Q: The target is an archaeal Archease: MKFVYLEDVATADVAFKAEGKNLNELFENAAMATAETLANTKTIKQKVIKRVSIEEEDIEQMLYAFLSEIVYLKDADLLFFSKFDVTINNGKLVARMYGEKVNDQIELRTDVKAVTMYMLKVENKKDKCCATVVLDL

The starting minibinder is: ESPQLRALREAEGRPPEERRRIVWAAARYVESLTGRPVRLPGSEDQPDFRFLRFSGLRPENLPAQRAALIEALERLEQ

Folding the sequences together gives this model.
């Protein structure tokens, strides 16, 4: 998934579009896009597993909450992730996130302040899902 | 009174995990109001401080962090 960085006057933002063959894969790819914004995920070892559970009826709210957890854990626990396993059933997301605490081997890129609801959109079609996400840098 | 300031005032005695999220949300809110990074009491020195400035969100630091953020928000919201 590629990101296009857009510079604006007040706050730098980045947007990405993620795709997947189902919602699980879509959420995994969106999470990777968020992690790749923060750091080069190839430099992040998979030493710990963080488990996340989210209940949301609205799929866009669920994506927002899931990606926001990545930002929170980076801030609160200094955790960076390079792999995501997501299972979504009937408004409930369960995920495992694989990574490690920050260290000098991790190539840091750009801080993400927040995931935004701005232009957040999920399209879930029979054989293809996609999402557009704007990150506040 | 913002929800963040109210949450800080009501945070005493809550589980550490809840207090961490309250402090974190308030710090982000102060950053949005001022346009500048917030350095909290107990933050560790980091090579990329602007990127990793919340390194001290641990139970032992939360009381001082709460107090500092209450003071900041009271000033900013007047």
């Amino acid at each position: 998934m590629k990101f296009v960085y857009l510079e604006d006057v007040a706050t730098a933002d980045v947007a990405f579009k993620a795709e997947g063959k189902n919602l699980n894969e879509l959420f995994e790819n969106a999470a990777m896009a968020t992690a790749e914004t923060l750091a080069n995920t190839k430099t992040i070892k998979q030493k710990v597993i963080k488990r996340v559970s989210i209940e949301e009826e609205d799929i866009e709210q669920m994506l927002y909450a899931f990606l926001s957890e990545i930002v929170y854990l980076k801030d609160a626990d200094l955790l960076f992730f390079s792999k995501f396993d997501v299972t979504i059933n009937n408004g409930k997301l369960v995920a495992r996130m694989y990574g490690e605490k920050v260290n000098d081997q991790i190539e840091l890129r750009t801080d993400v302040k927040a995931v935004t609801m701005y232009m957040l959109k999920v399209e879930n079609k029979k054989d293809k899902c996609c999402a557009t996400v704007v990150l506040d840098l | 009174e913002s929800p963040q300031l109210r949450a800080l005032r009501e945070a005493e005695g809550r589980p550490p995990e809840e207090r961490r999220r309250i402090v974190w949300a308030a710090a982000r809110y102060v950053e949005s109001l001022t346009g500048r990074p917030v350095r909290l009491p107990g933050s560790e020195d980091q090579p990329d401080f602007r990127f990793l400035r919340f390194s001290g969100l641990r139970p032992e630091n939360l009381p001082a962090q709460r107090a500092a953020l209450i003071e900041a928000l009271e000033r900013l919201e007047q």

All structures and outcomes here are model predictions, so experiments might show something different.

Q: I'm deciding whether to order the W24V variant. Is it predicted to bind better or worse than the starting design, our template?

A: Far worse, with no reliable bound structure. W24, on the binder's second helix, rests against target V71, Y72 and D75 and hydrogen-bonds to D75. Valine is probably too small to cover that surface, and its side chain cannot hydrogen-bond.

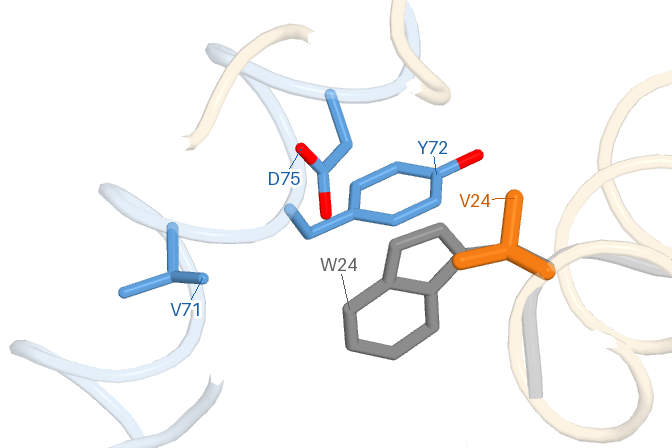
W24V laid onto the template's pose near target V71, Y72 and D75, with the old side chain gray, the new one orange and target residues blue. These views use one predicted model apiece and draw its polar contacts as dashes; only those that persist from model to model count as bonds in the text.

Q: Give a verdict on F51G: tighter, looser or the same predicted binding?

A: Much looser, and the binder's placement becomes uncertain. F51, on the third helix, nestles among target F80, L108, T110 and D111. Glycine leaves that partly greasy site empty and may also weaken the helix.

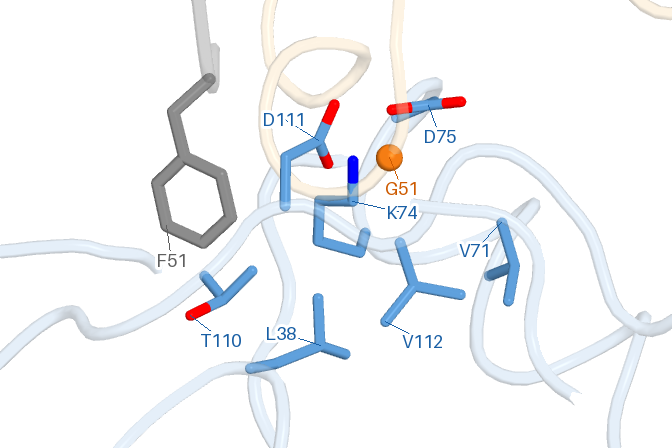
F51G laid onto the template's pose, with target residues including L38, T110 and D111.

Q: Does F54K make the binder stickier in the model?

A: No, far less sticky. F54, also on the third helix, lies against target D75. Lysine instead touches A76 and forms a salt bridge with D77, and the binder shifts. Binder F49 picks up target F80, R109 and T110, but binder R20 loses its hydrogen bond to the target's A76 backbone, and F51 leaves L108 and T110. The new contacts apparently cannot repay those losses.

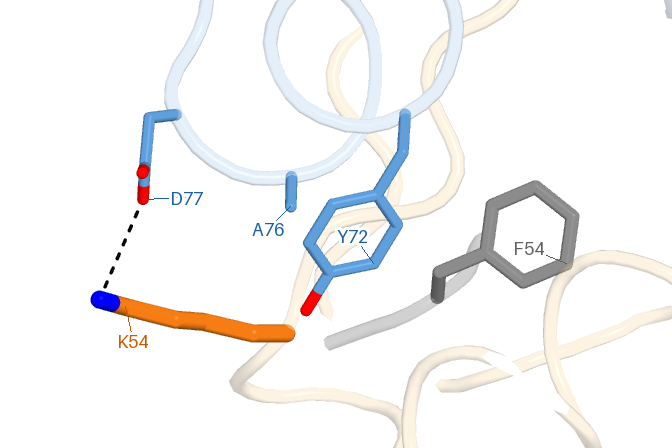
F54K, with the old binder laid onto the new pose, near target Y72, A76 and D77.

Q: Should I expect better or worse binding from F51R?

A: Much worse; no convincing complex emerges. Arginine has the length to fill space, but it probably pays heavily for bringing a charge to where phenylalanine meets target F80 and L108, even with acidic D111 nearby.

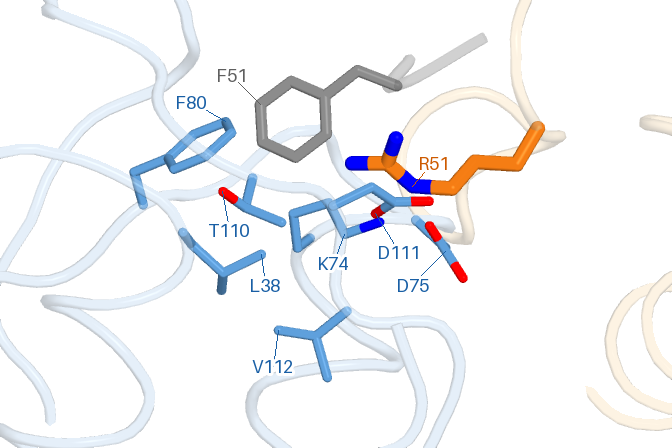
F51R laid onto the template's pose, with target residues including F80, T110 and D111.

Q: What is the computed verdict on F54L?

A: Looser. Leucine still touches target D75, while binder L52 gains contact with target K74 and binder R53 comes near the like-charged K113. That repulsion, or the loss of the broad ring, may account for the drop.

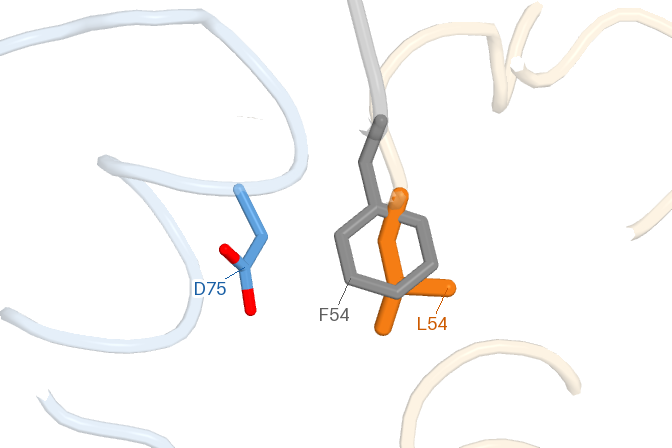
F54L beside target D75.

Q: Is the D48V candidate predicted to be stickier?

A: No, less sticky. D48 sits in a binder loop with no lasting target contact. Valine reaches target V102, but binder L52 loses its hold on that residue, so one hydrophobic contact seems merely to displace another. Binder R28 also moves away from the like-charged target K74, evidently without making up the difference.

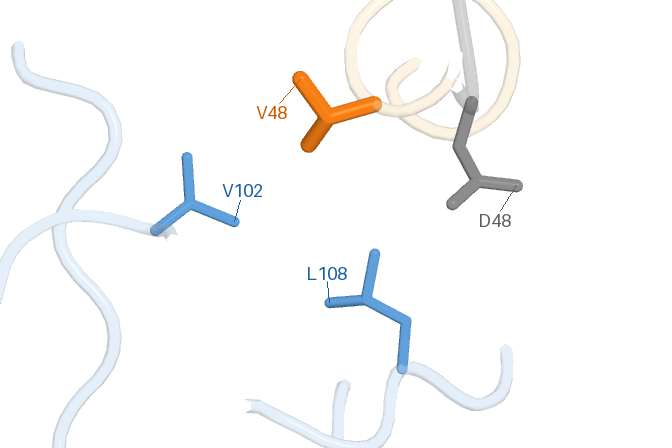
D48V near target V102 and L108.

Q: Would R21Q be expected to bind better or worse?

A: Far worse, without a dependable pose. R21, on the second helix, forms a salt bridge with target E69 and leans on Y72. Glutamine is polar but shorter and neutral, which suggests that polarity alone cannot replace that charge pair.

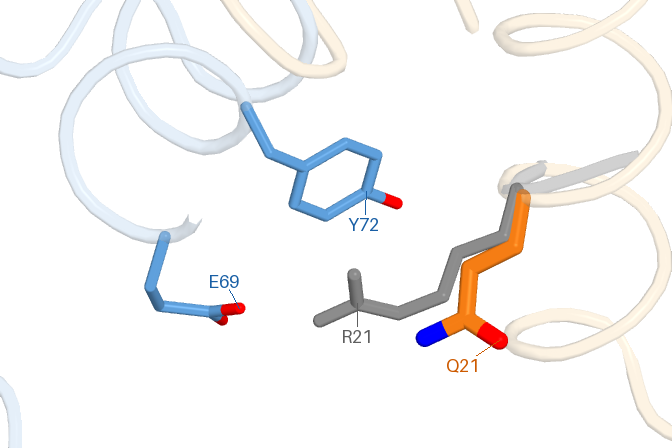
R21Q laid onto the template's pose near target E69 and Y72.

Q: And R21L: tighter, looser or the same?

A: Much looser in the prediction, again with no clear placement. Leucine could in principle pack against target Y72, but it offers E69 nothing.

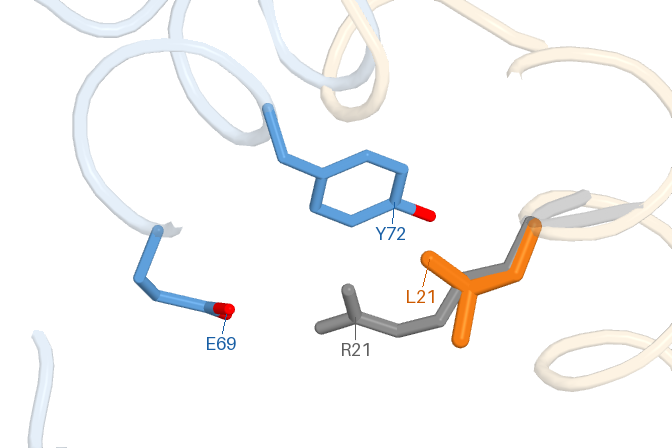
R21L laid onto the template's pose near target E69 and Y72.

Q: Does R21N add any modelled stickiness?

A: No, it loses a great deal, and the docking is unreliable. Asparagine is uncharged and shorter even than glutamine, so it likely struggles to reach either target E69 or Y72 as arginine does.

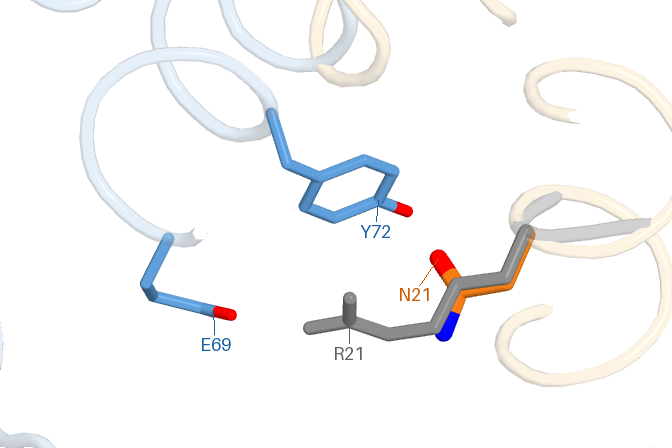
R21N laid onto the template's pose near target E69 and Y72.

Q: If I order R53M, is it predicted to bind better or worse than the template?

A: Worse. R53, on the third helix, forms a salt bridge with target D111, whereas methionine makes no steady contact. Binder L57 gains a backbone-to-backbone hydrogen bond with target A76, but binder F51 loses T110. The missing charge pair is the likeliest cause.

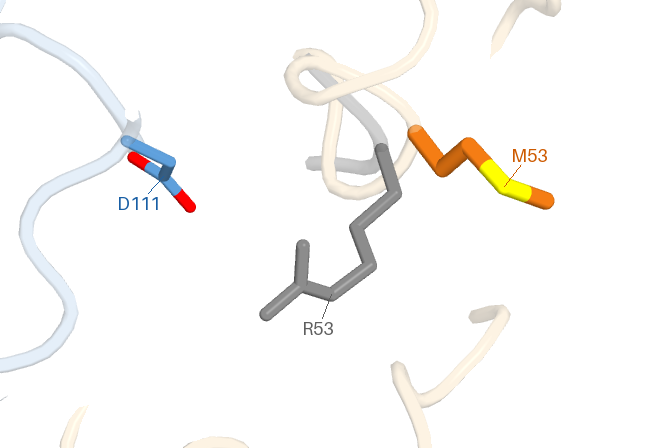
R53M near target D111.

Q: What verdict does R21H get?

A: Much looser predicted binding, with no trustworthy pose. Histidine's ring might stack on target Y72, but it is short and mostly neutral, making it a poor stand-in for arginine opposite E69.

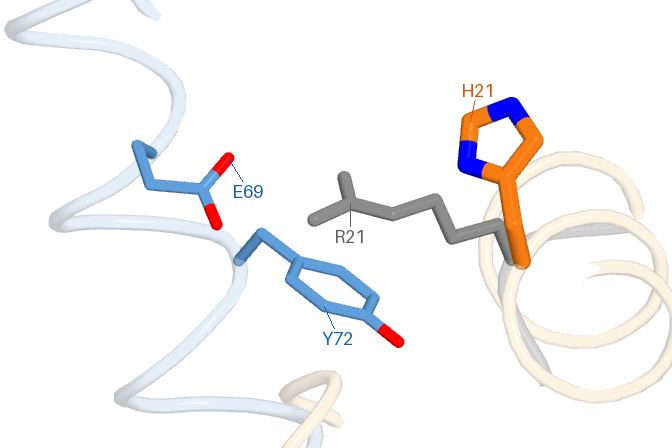
R21H laid onto the template's pose near target E69 and Y72.

Q: Is F51M expected to make the binder stickier?

A: Yes, stickier. Methionine keeps the ring's contacts with target F80, L108, T110 and D111, and adds L38 and a backbone hydrogen bond with K74. Binder E17 also comes to rest on target Y72. A flexible hydrophobic chain seems to fit this site better than a rigid ring. This candidate becomes the template.

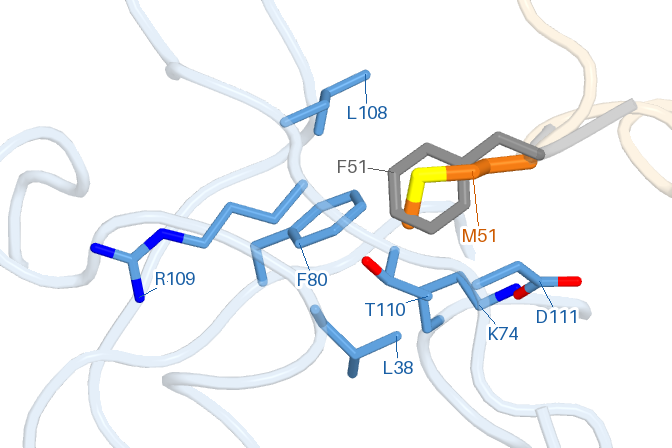
F51M among target L38, K74, F80, L108, R109, T110 and D111.

Q: On that template, does R21E come out better or worse?

A: Predicted binding is far worse, and the binder finds no settled position. Glutamate replaces the salt bridge to target E69 with a likely repulsion. As with the other changes here, the result points to a need for arginine's positive charge and reach.

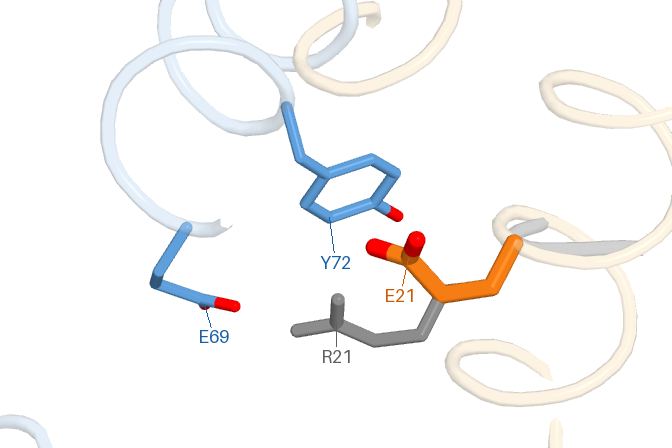
R21E laid onto the template's pose near target E69 and Y72.

Q: Tighter, looser or the same for M51Q?

A: Much looser, the model says, with no credible complex. Glutamine resembles methionine in size and flexibility, but its polar amide probably suits target L38, F80 and L108 badly. Shape alone appears insufficient here.

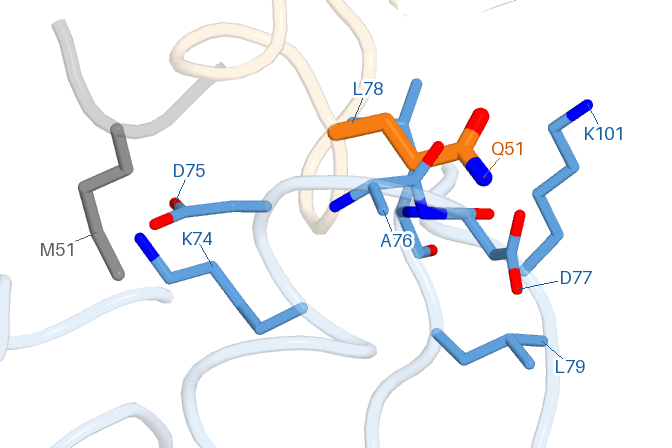
M51Q laid onto the template's pose, with target residues including K74, D75 and L78.

Q: Does L52V raise the predicted stickiness?

A: No, it falls sharply. L52, on the third helix, spans target L78, F80 and V102, while the shorter valine touches only L78. Binder E17 also loses target Y72. Being hydrophobic seems not to be enough without leucine's reach, and valine is less comfortable in a helix.

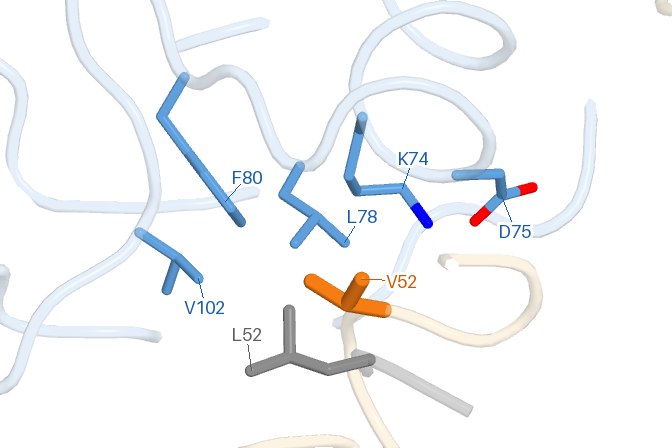
L52V with target residues including L78, F80 and V102.

Q: Should Q4A bind better or worse than the template?

A: Better; predicted binding improves, and the change is kept. Position 4 is on the binder's first helix, and neither glutamine nor alanine has a steady target contact there, so the contacts do not explain the gain. Alanine may favor the helix, but that is a guess.

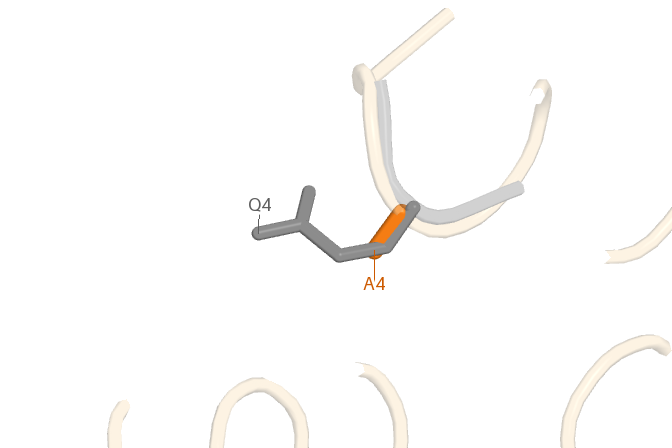
Q4A, with no target residue close enough to be drawn.

Q: Which design is best overall?

A: Q4A/F51M, which is predicted to bind far better than the start, with a confidently modelled interface. Its sequence is: ESPALRALREAEGRPPEERRRIVWAAARYVESLTGRPVRLPGSEDQPDFRMLRFSGLRPENLPAQRAALIEALERLEQ

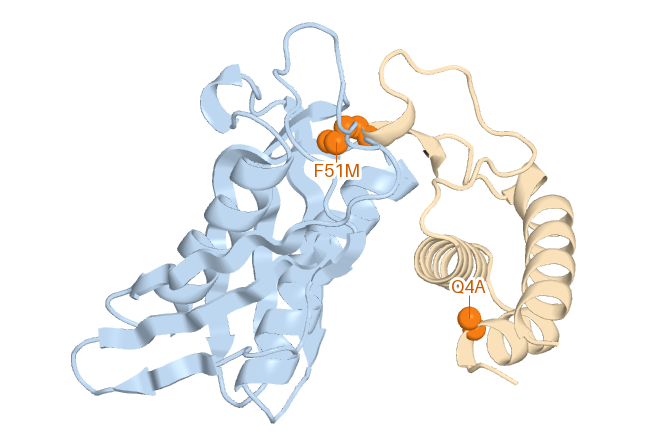
The whole final complex, with the target pale blue, the binder pale orange and the side chains changed by Q4A/F51M as orange spheres.

Q: What does this target want from a binder?

A: The predictions favor well-fitted hydrophobic side chains flanked by salt bridges. On the binder's third helix, position 51 does best with methionine against target L38, F80 and L108, with phenylalanine next. Position 52 favors leucine, reaching L78, F80 and V102. Position 54 prefers phenylalanine against D75, and position 53 arginine opposite D111.

On the second helix, they favor W24 for packing on target Y72 and hydrogen-bonding to D75, and R21 for pairing with E69. Binder R20 also pairs with target D77, and R28 with D75 and D111, though neither is tested by a change. Away from the interface, alanine is preferred to glutamine at position 4.

The predictions argue against giving up the arginine at 21 or 53, shrinking 24 or 52, and putting glycine or a polar or charged side chain at 51. Lysine at 54 and valine at 48 also lose ground despite making new contacts, so judge any added contact by what it displaces.